The target is nucleoside 2-deoxyribosyltransferase from Archaea.

Target sequence: MADMGCRHKIYLSGPLFSAGEIAWGRELSSFLRERLANAGVQVIWPYELSINQLEPEEIFGENLRALDRCDLMVAILDGPLVDDGTAWEIGRFFLQGKKVLGIRTDIRKAGESERSRVNLMIEFSCLSISSNIDELYSELERQLD

Starting minibinder sequence: RRRRRRRRRLRPPDRKRIAFDIVQALKATAEPGEYIHIDLDEGETADVVPEDKEYIVKMASMLLEFNGFTVIEQTDSTITIRRRTDDEDDAR

The two are predicted to dock like this:
């Protein structure tokens, strides 16, 4: 390859409020990085950004810039309800015409419809919603030229 | 040379992907005020079943309206659009 720069940046969205949520995000980010190590793909996981910044608007700005620099999103949709910060980020990607690949391993229903496991706004905004890492990776591979 | 006798059915994620790819391509290349015609009966989608073409048109049209374009005309397999200028965006 004559151009050795990053071909894709994946934003890994998901809740980061509990040890379980952090552990799951770390497992998923590590899995993706390992599988994509030589594919010219960077995984941006917000937990690793300047989460300890003191000024709220600066933290928001850094997160927003990180989100906007990415051309793909992987969104963790686990929980009794989908995390509101994750839902916000999904909405922004959708309106920008950027692809979101959801993953929901949670067996609990988070939507009110028989046809949907999550809220309609989230489900419609995602390109796909996988039930496990292998399905997610298969869909991700289809999106990486 | 053989005429096509079989149409290609897309997986649901793939027809969404095509719509998103159309939007991203136009955001990157279209000039303010430019008129653009997209015909899914041509190119890589030409052999796609009609119902998937219609889905792609509907999805792409909706996304384009949110991304600075006005849909002038839409059929089951085509979209005619124009990229809005800054003044037109302010009026919306």
């Amino acid at each position: 390859m004559a151009d050795m720069g990053c071909r894709h940046k994946i934003y890994l969205s998901g809740p980061l409020f509990s040890a379980g949520e952090i552990a799951w995000g770390r497992e998923l980010s590590s899995f993706l990085r390992e599988r994509l190590a030589n594919a010219g793909v960077q995984v941006i996981w917000p937990y690793e950004l300047s989460i300890n910044q003191l000024e709220p608007e600066e933290i928001f700005g850094e997160n927003l810039r990180a989100l906007d620099r990415c051309d793909l999103m992987v969104a963790i949709l686990d929980g009794p309800l989908v995390d509101d910060g994750t839902a916000w980020e999904i909405g922004r990607f959708f309106l920008q015409g950027k692809k979101v690949l959801g993953i929901r391993t949670d067996i609990r229903k988070a939507g009110e419809s028989e046809r949907s496991r999550v809220n309609l706004m989230i489900e419609f905004s995602c390109l796909s919603i996988s039930s496990n890492i292998d399905e997610l990776y298969s869909e991700l591979e289809r999106q990486l030229d | 040379r053989r005429r096509r006798r079989r149409r290609r059915r897309l997986r649901p994620p793939d027809r969404k992907r095509i719509a998103f790819d159309i939007v991203q391509a136009l955001k990157a290349t279209a000039e303010p005020g430019e008129y653009i015609h997209i015909d899914l009966d041509e190119g890589e989608t030409a052999d796609v079943v009609p119902e998937d073409k219609e889905y792609i048109v509907k999805m792409a049209s909706m996304l384009l309206e949110f991304n600075g374009f006005t849909v002038i005309e839409q059929t089951d397999s085509t979209i005619t659009i124009r990229r809005r200028t800054d003044d037109e965006d302010d009026a919306r």

All structures and effects on binding here are a model's predictions, presumably reasonable guesses, and none has been measured.

Is a gain, a loss or no change predicted from F66Y in the binder?

A gain, and the variant becomes the incumbent, the design on which the next step builds. Position 66, in the binder's second helix, rests against target L95 with either ring. Tyrosine keeps the aromatic surface and adds a hydroxyl, but no new contact explains the benefit.

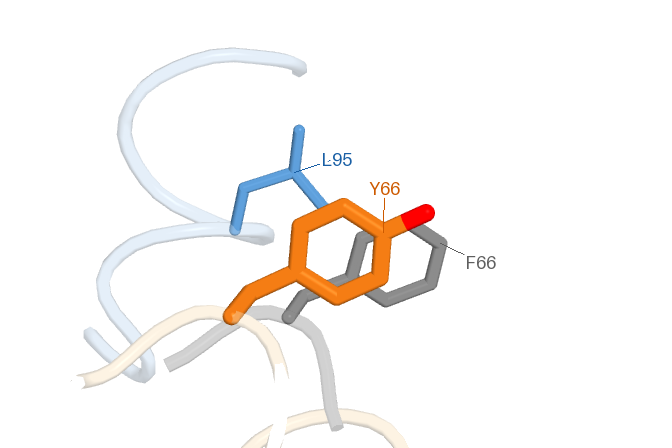
F66Y beside target L95, with the old side chain in gray, the new one in orange and the target in blue. Throughout, dashed lines are the polar contacts of just the one model drawn; some don't hold up in repeat predictions, and the text doesn't count them.

Do R11D, F20S and Y66W together strengthen or weaken the modelled complex?

They weaken it greatly and are dropped. In a binder loop, R11 forms a salt bridge with target E139, whereas aspartate finds no lasting partner. In the first helix, F20 lies against target F94, G97, K99 and L127. The much smaller serine only touches K99 and hydrogen-bonds to the G97 backbone. Binder W66 still meets target L95. The lost charge pair and lost ring are both plausible causes.

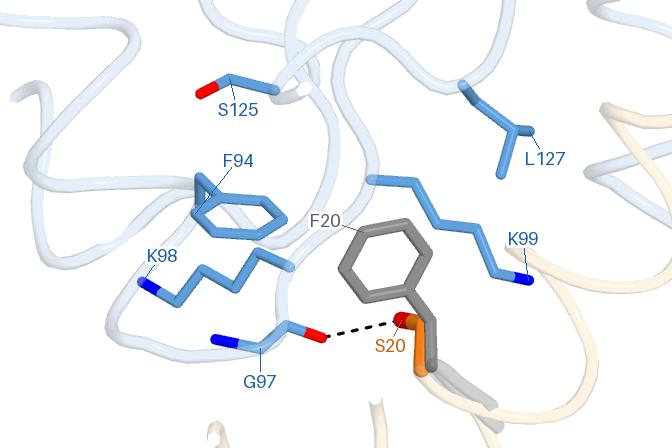
F20S among target F94, G97, K98, K99, S125 and L127.

Is the R17A variant expected to retain less affinity than the incumbent?

No, it is predicted to hold far more, and R17A is carried forward. This first-helix position trades contact with target Q143 for contact with L127. Elsewhere, binder D14 gains a salt bridge with target R142, and binder Q24 stops packing against target G97. A small, neutral side chain may fit better near the target's positive charges than arginine does.

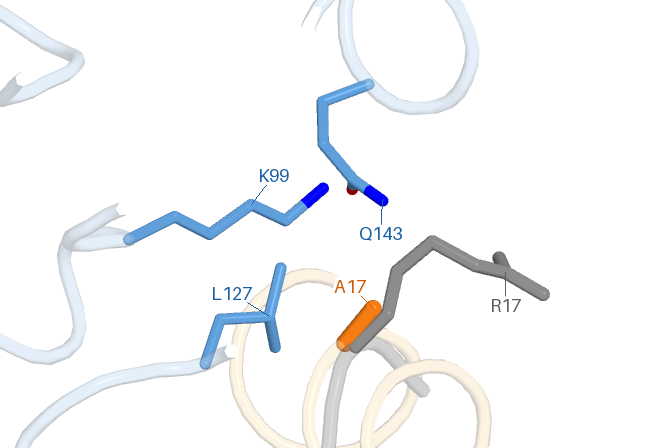
R17A with target K99, L127 and Q143.

Where does the prediction place K16V, Q24N and M59I together: stronger binder, weaker binder or no change?

Much weaker binder, so the incumbent stays. In the incumbent, K16 hydrogen-bonds to the target backbone at F124 and C126, Q24 does so at Q96 and G97, and M59, in the second helix, touches target F94. The variant cannot be placed reliably on the target. Valine cannot make lysine's side-chain hydrogen bonds, but its share of the loss is unknown.

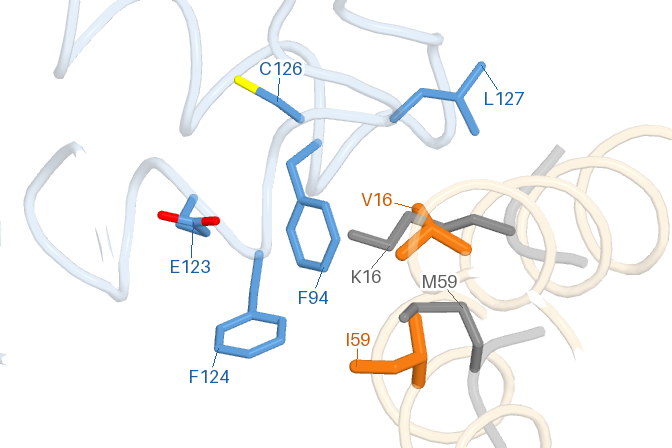
K16V and M59I with target F94, E123, F124, C126 and L127.

Does the variant with Q24Y, K27Q and L63W lose predicted affinity?

Yes, a great deal, and it is set aside. Binder Q24 and K27, in the first helix, both hydrogen-bond to the backbone of target Q96, while binder L63, in the second, sits against target F94. No trustworthy arrangement emerges after the changes. The large rings may crowd this patch, or glutamine may lack lysine's reach.

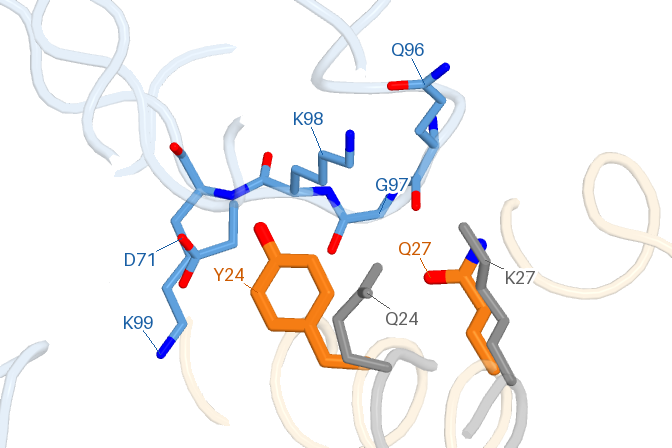
Q24Y and K27Q, overlaid on the earlier pose, with target D71, Q96, G97, K98 and K99.

Does L63G bring a computed gain, a loss or no change?

A large loss, so leucine stays. Its contact with target F94 disappears, and glycine makes no stable contact in its place. Removing the side chain probably leaves a hydrophobic gap, and glycine may also loosen the binder's second helix.

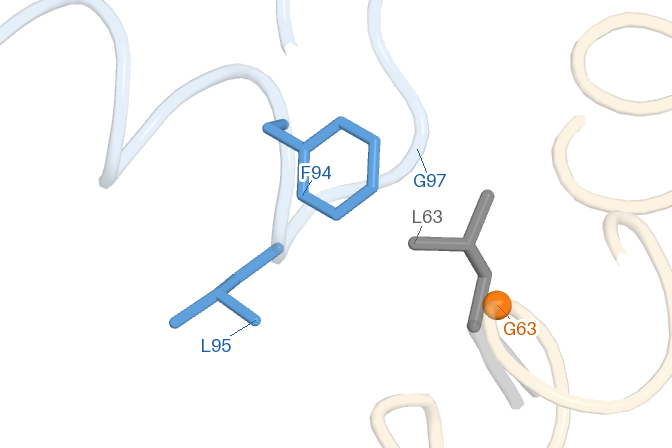
L63G with target F94, L95 and G97.

Is the predicted complex strengthened or weakened by D14Y, K16V and Q24S?

It is greatly weakened, and none is kept. These first-helix changes replace the residues that pair with target R142 and bond to the target backbone at F124, C126, Q96 and G97. The variant's position is too uncertain to read new contacts. K16V again accompanies a large loss, but again alongside other changes.

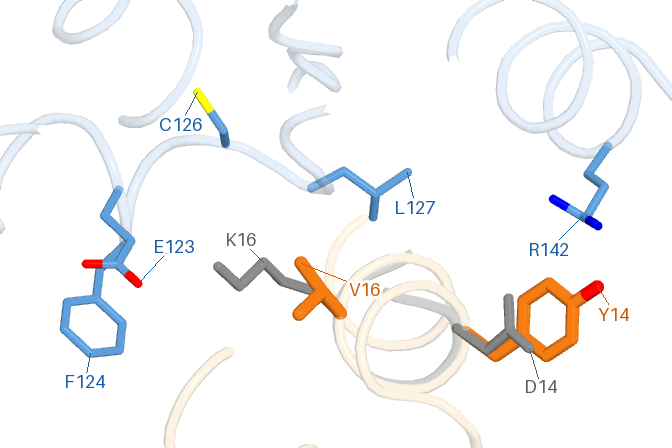
K16V and D14Y with target E123, F124, C126, L127 and R142.

With R11W, Q24F and N67Y, does the binder retain less modelled affinity than the incumbent?

Yes, far less, and the incumbent stands. The binder shifts on the target. Its W11 touches target E135 and S138 in place of the E139 salt bridge, and its F24 swaps backbone hydrogen bonds for packing against target G97, K98, K99 and L127. At binder loop position 67, the backbone hydrogen bond moves from target L95 to F94. Binder D21 replaces D14 as the partner of target R142, and binder P13 leaves target L127 and S128. The new contacts apparently fail to compensate for the old.

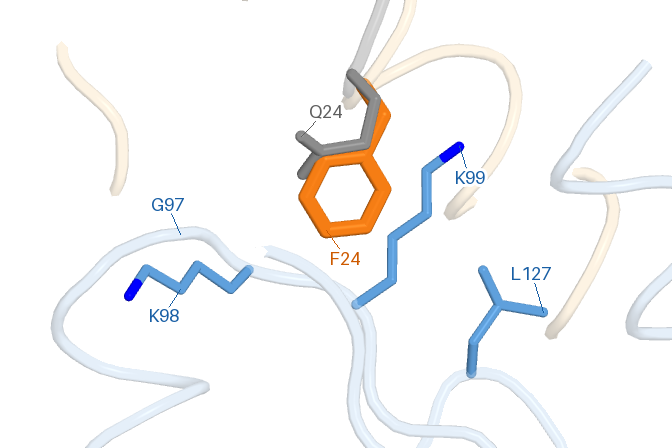
Q24F with target G97, K98, K99 and L127, the old binder overlaid on the new pose.

Which bin does the prediction give Q24H: stronger binder, weaker binder or no change?

No appreciable change, so glutamine remains. Histidine gives up the hydrogen bonds to the backbone of target Q96 and G97 without a steady replacement, and binder P13 loses touch with target L127. This suggests that those bonds contribute little overall.

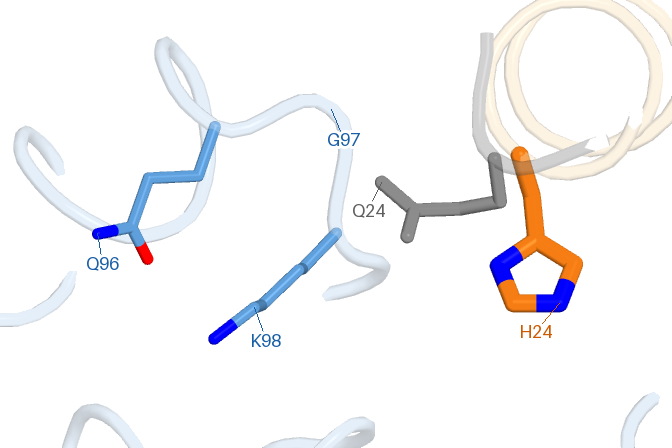
Q24H with target Q96, G97 and K98.

Is the Y35T variant expected to lose affinity?

No, predicted affinity is about the same, and the change is not adopted. Position 35 lies in the binder's first strand, where neither residue keeps contact with the target, which probably explains the indifference.

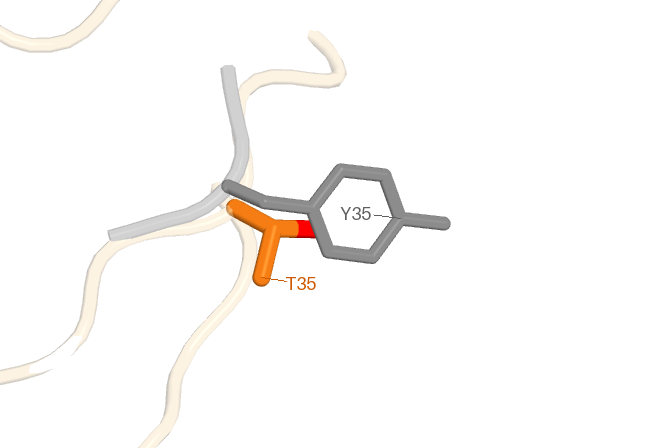
Y35T, with no target residue near enough to be drawn.

Gain, loss or no change in predicted binding from N67Q?

A large loss, and asparagine is retained. Both amides hydrogen-bond to the backbone of target L95 and lean against Q96. However, binder P13 loses contact with target L127, and binder M59 with target F94. The longer side chain may preserve its own bond by nudging the rest of the binder out of place.

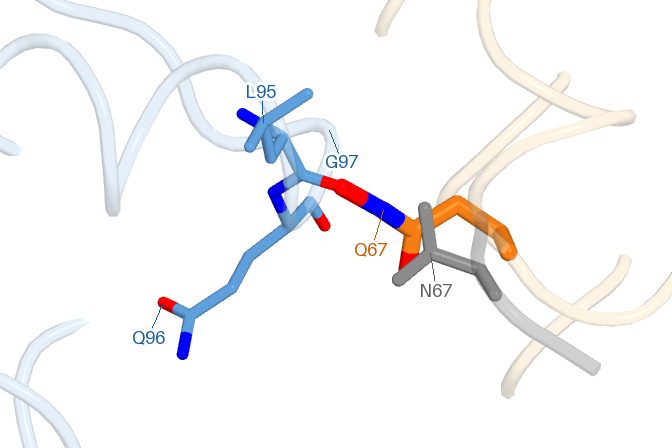
N67Q with target L95, Q96 and G97.

Does L63T strengthen or weaken the computed complex?

It weakens it, and the incumbent holds. Where leucine presses against target F94, threonine only grazes F94, L95, Q96 and G97. Binder F20 also loses target L127. Together with the glycine result, this suggests that position 63 needs a hydrophobic side chain long enough to reach the target's ring.

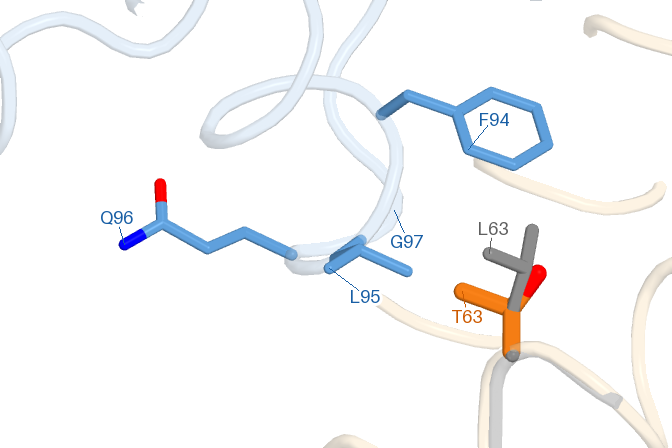
L63T with target F94, L95, Q96 and G97.

Do F20H, Q24M and M59L leave less predicted affinity than the incumbent has?

No, the variant is predicted to hold more and becomes the incumbent. Binder H20 keeps a ring against target F94, G97 and K99, gives up L127, and adds hydrogen bonds to the G97 and K98 backbone. Binder M24 lies along target G97 and K98 in place of glutamine's hydrogen bonds, and binder L59 reaches target F124 as well as F94. A polar ring may suit the exposed loop backbone, and leucine the aromatic patch, but this step cannot apportion the credit.

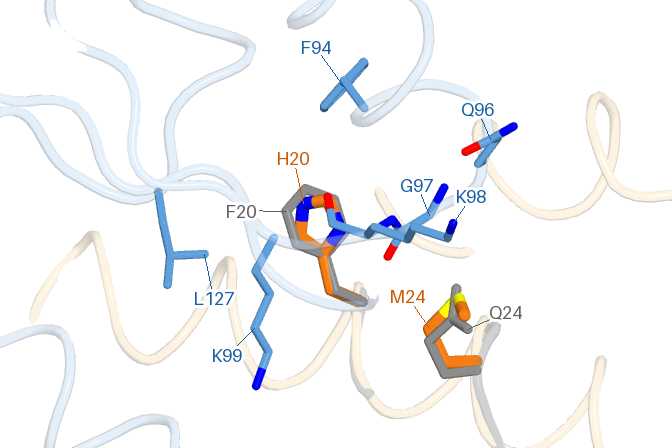
F20H and Q24M with target F94, Q96, G97, K98, K99 and L127.

How do K16R, M24H and Y66F together sort in the prediction: stronger binder, weaker binder or no change?

Much weaker binder, and all are discarded. Binder R16 bonds to the target backbone at C126 and L127 rather than F124 and C126, and binder L59 also loses F124. Binder H24 lacks methionine's contacts with target G97 and K98. Binder F66 still meets target L95, but reverses an earlier gain. Any of these could contribute.

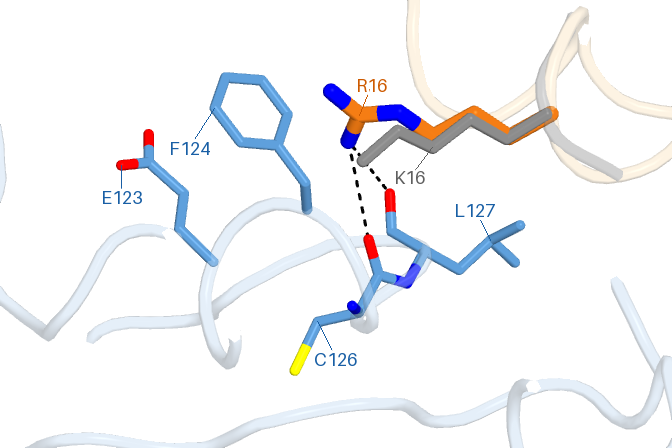
K16R with target E123, F124, C126 and L127.

Does the D21Y variant lose computed affinity?

Yes, heavily, so aspartate stays. Binder D21, in the first helix, forms a salt bridge with target K99, and with tyrosine there the binder has no dependable placement. Since this change comes alone, the charge pair seems important, although the ring's bulk could also interfere.

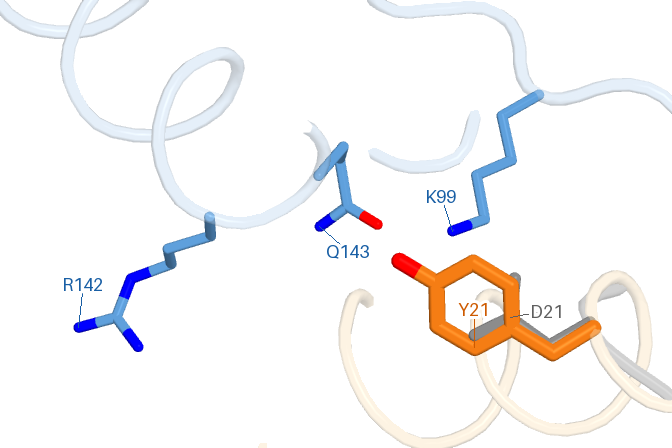
D21Y, overlaid on the earlier pose, with target K99, R142 and Q143.

Is R11Y modelled as a gain, a loss or no change?

A loss, and arginine is kept. Tyrosine still touches target R142 and removes the like-charge pairing with it, but forfeits the salt bridge with target E139. Binder D14 now sits near that same acidic residue, and binder P13 leaves target S128. The attraction to E139 seems to outweigh any repulsion from R142.

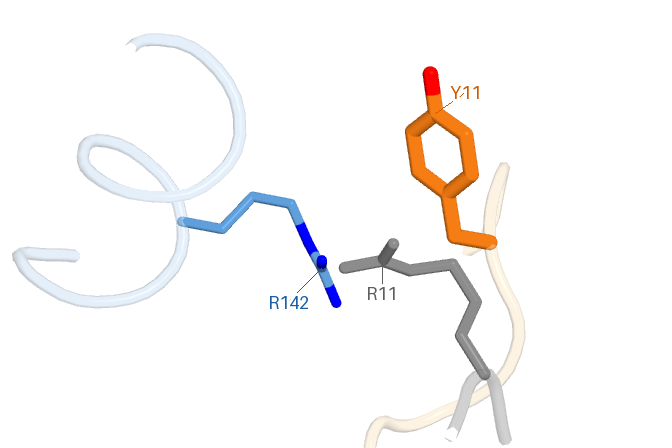
R11Y with target R142, the old binder overlaid on the new pose.

Which design comes out best overall?

The one carrying R17A, F20H, Q24M, M59L and F66Y. It is predicted to bind far better than the starting design, and its interface is modelled with confidence.

Final sequence: RRRRRRRRRLRPPDRKAIAHDIVMALKATAEPGEYIHIDLDEGETADVVPEDKEYIVKLASMLLEYNGFTVIEQTDSTITIRRRTDDEDDAR

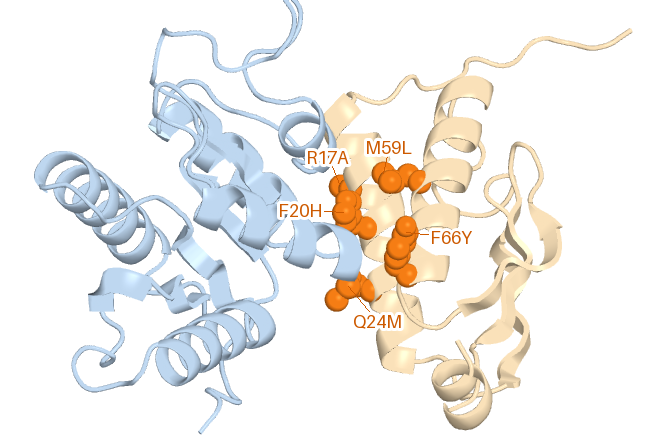
The whole final complex, with the target pale blue, the binder pale orange and the side chains that differ from the start as orange spheres.

What does this target want from a binder?

The predictions favor hydrophobic cover for target F94, L95 and F124, supplied by binder L59, M62, L63 and Y66. Leucine does better than glycine or threonine at 63, and tyrosine better than phenylalanine at 66. They also favor complementary charges, with binder R11 facing target E139 and binder D21 facing target K99, and a small alanine at binder position 17 beside target L127.

Exposed target backbone is met by hydrogen bonds from binder K16, H20, K27 and N67. Of these, only N67 is tested alone, and even the slightly longer glutamine is costly. Binder H20, M24 and L59 are supported only as a group.

The predictions argue against shrinking binder position 63, lengthening 67, or trading the salt bridges at 11 and 21 for aromatic rings.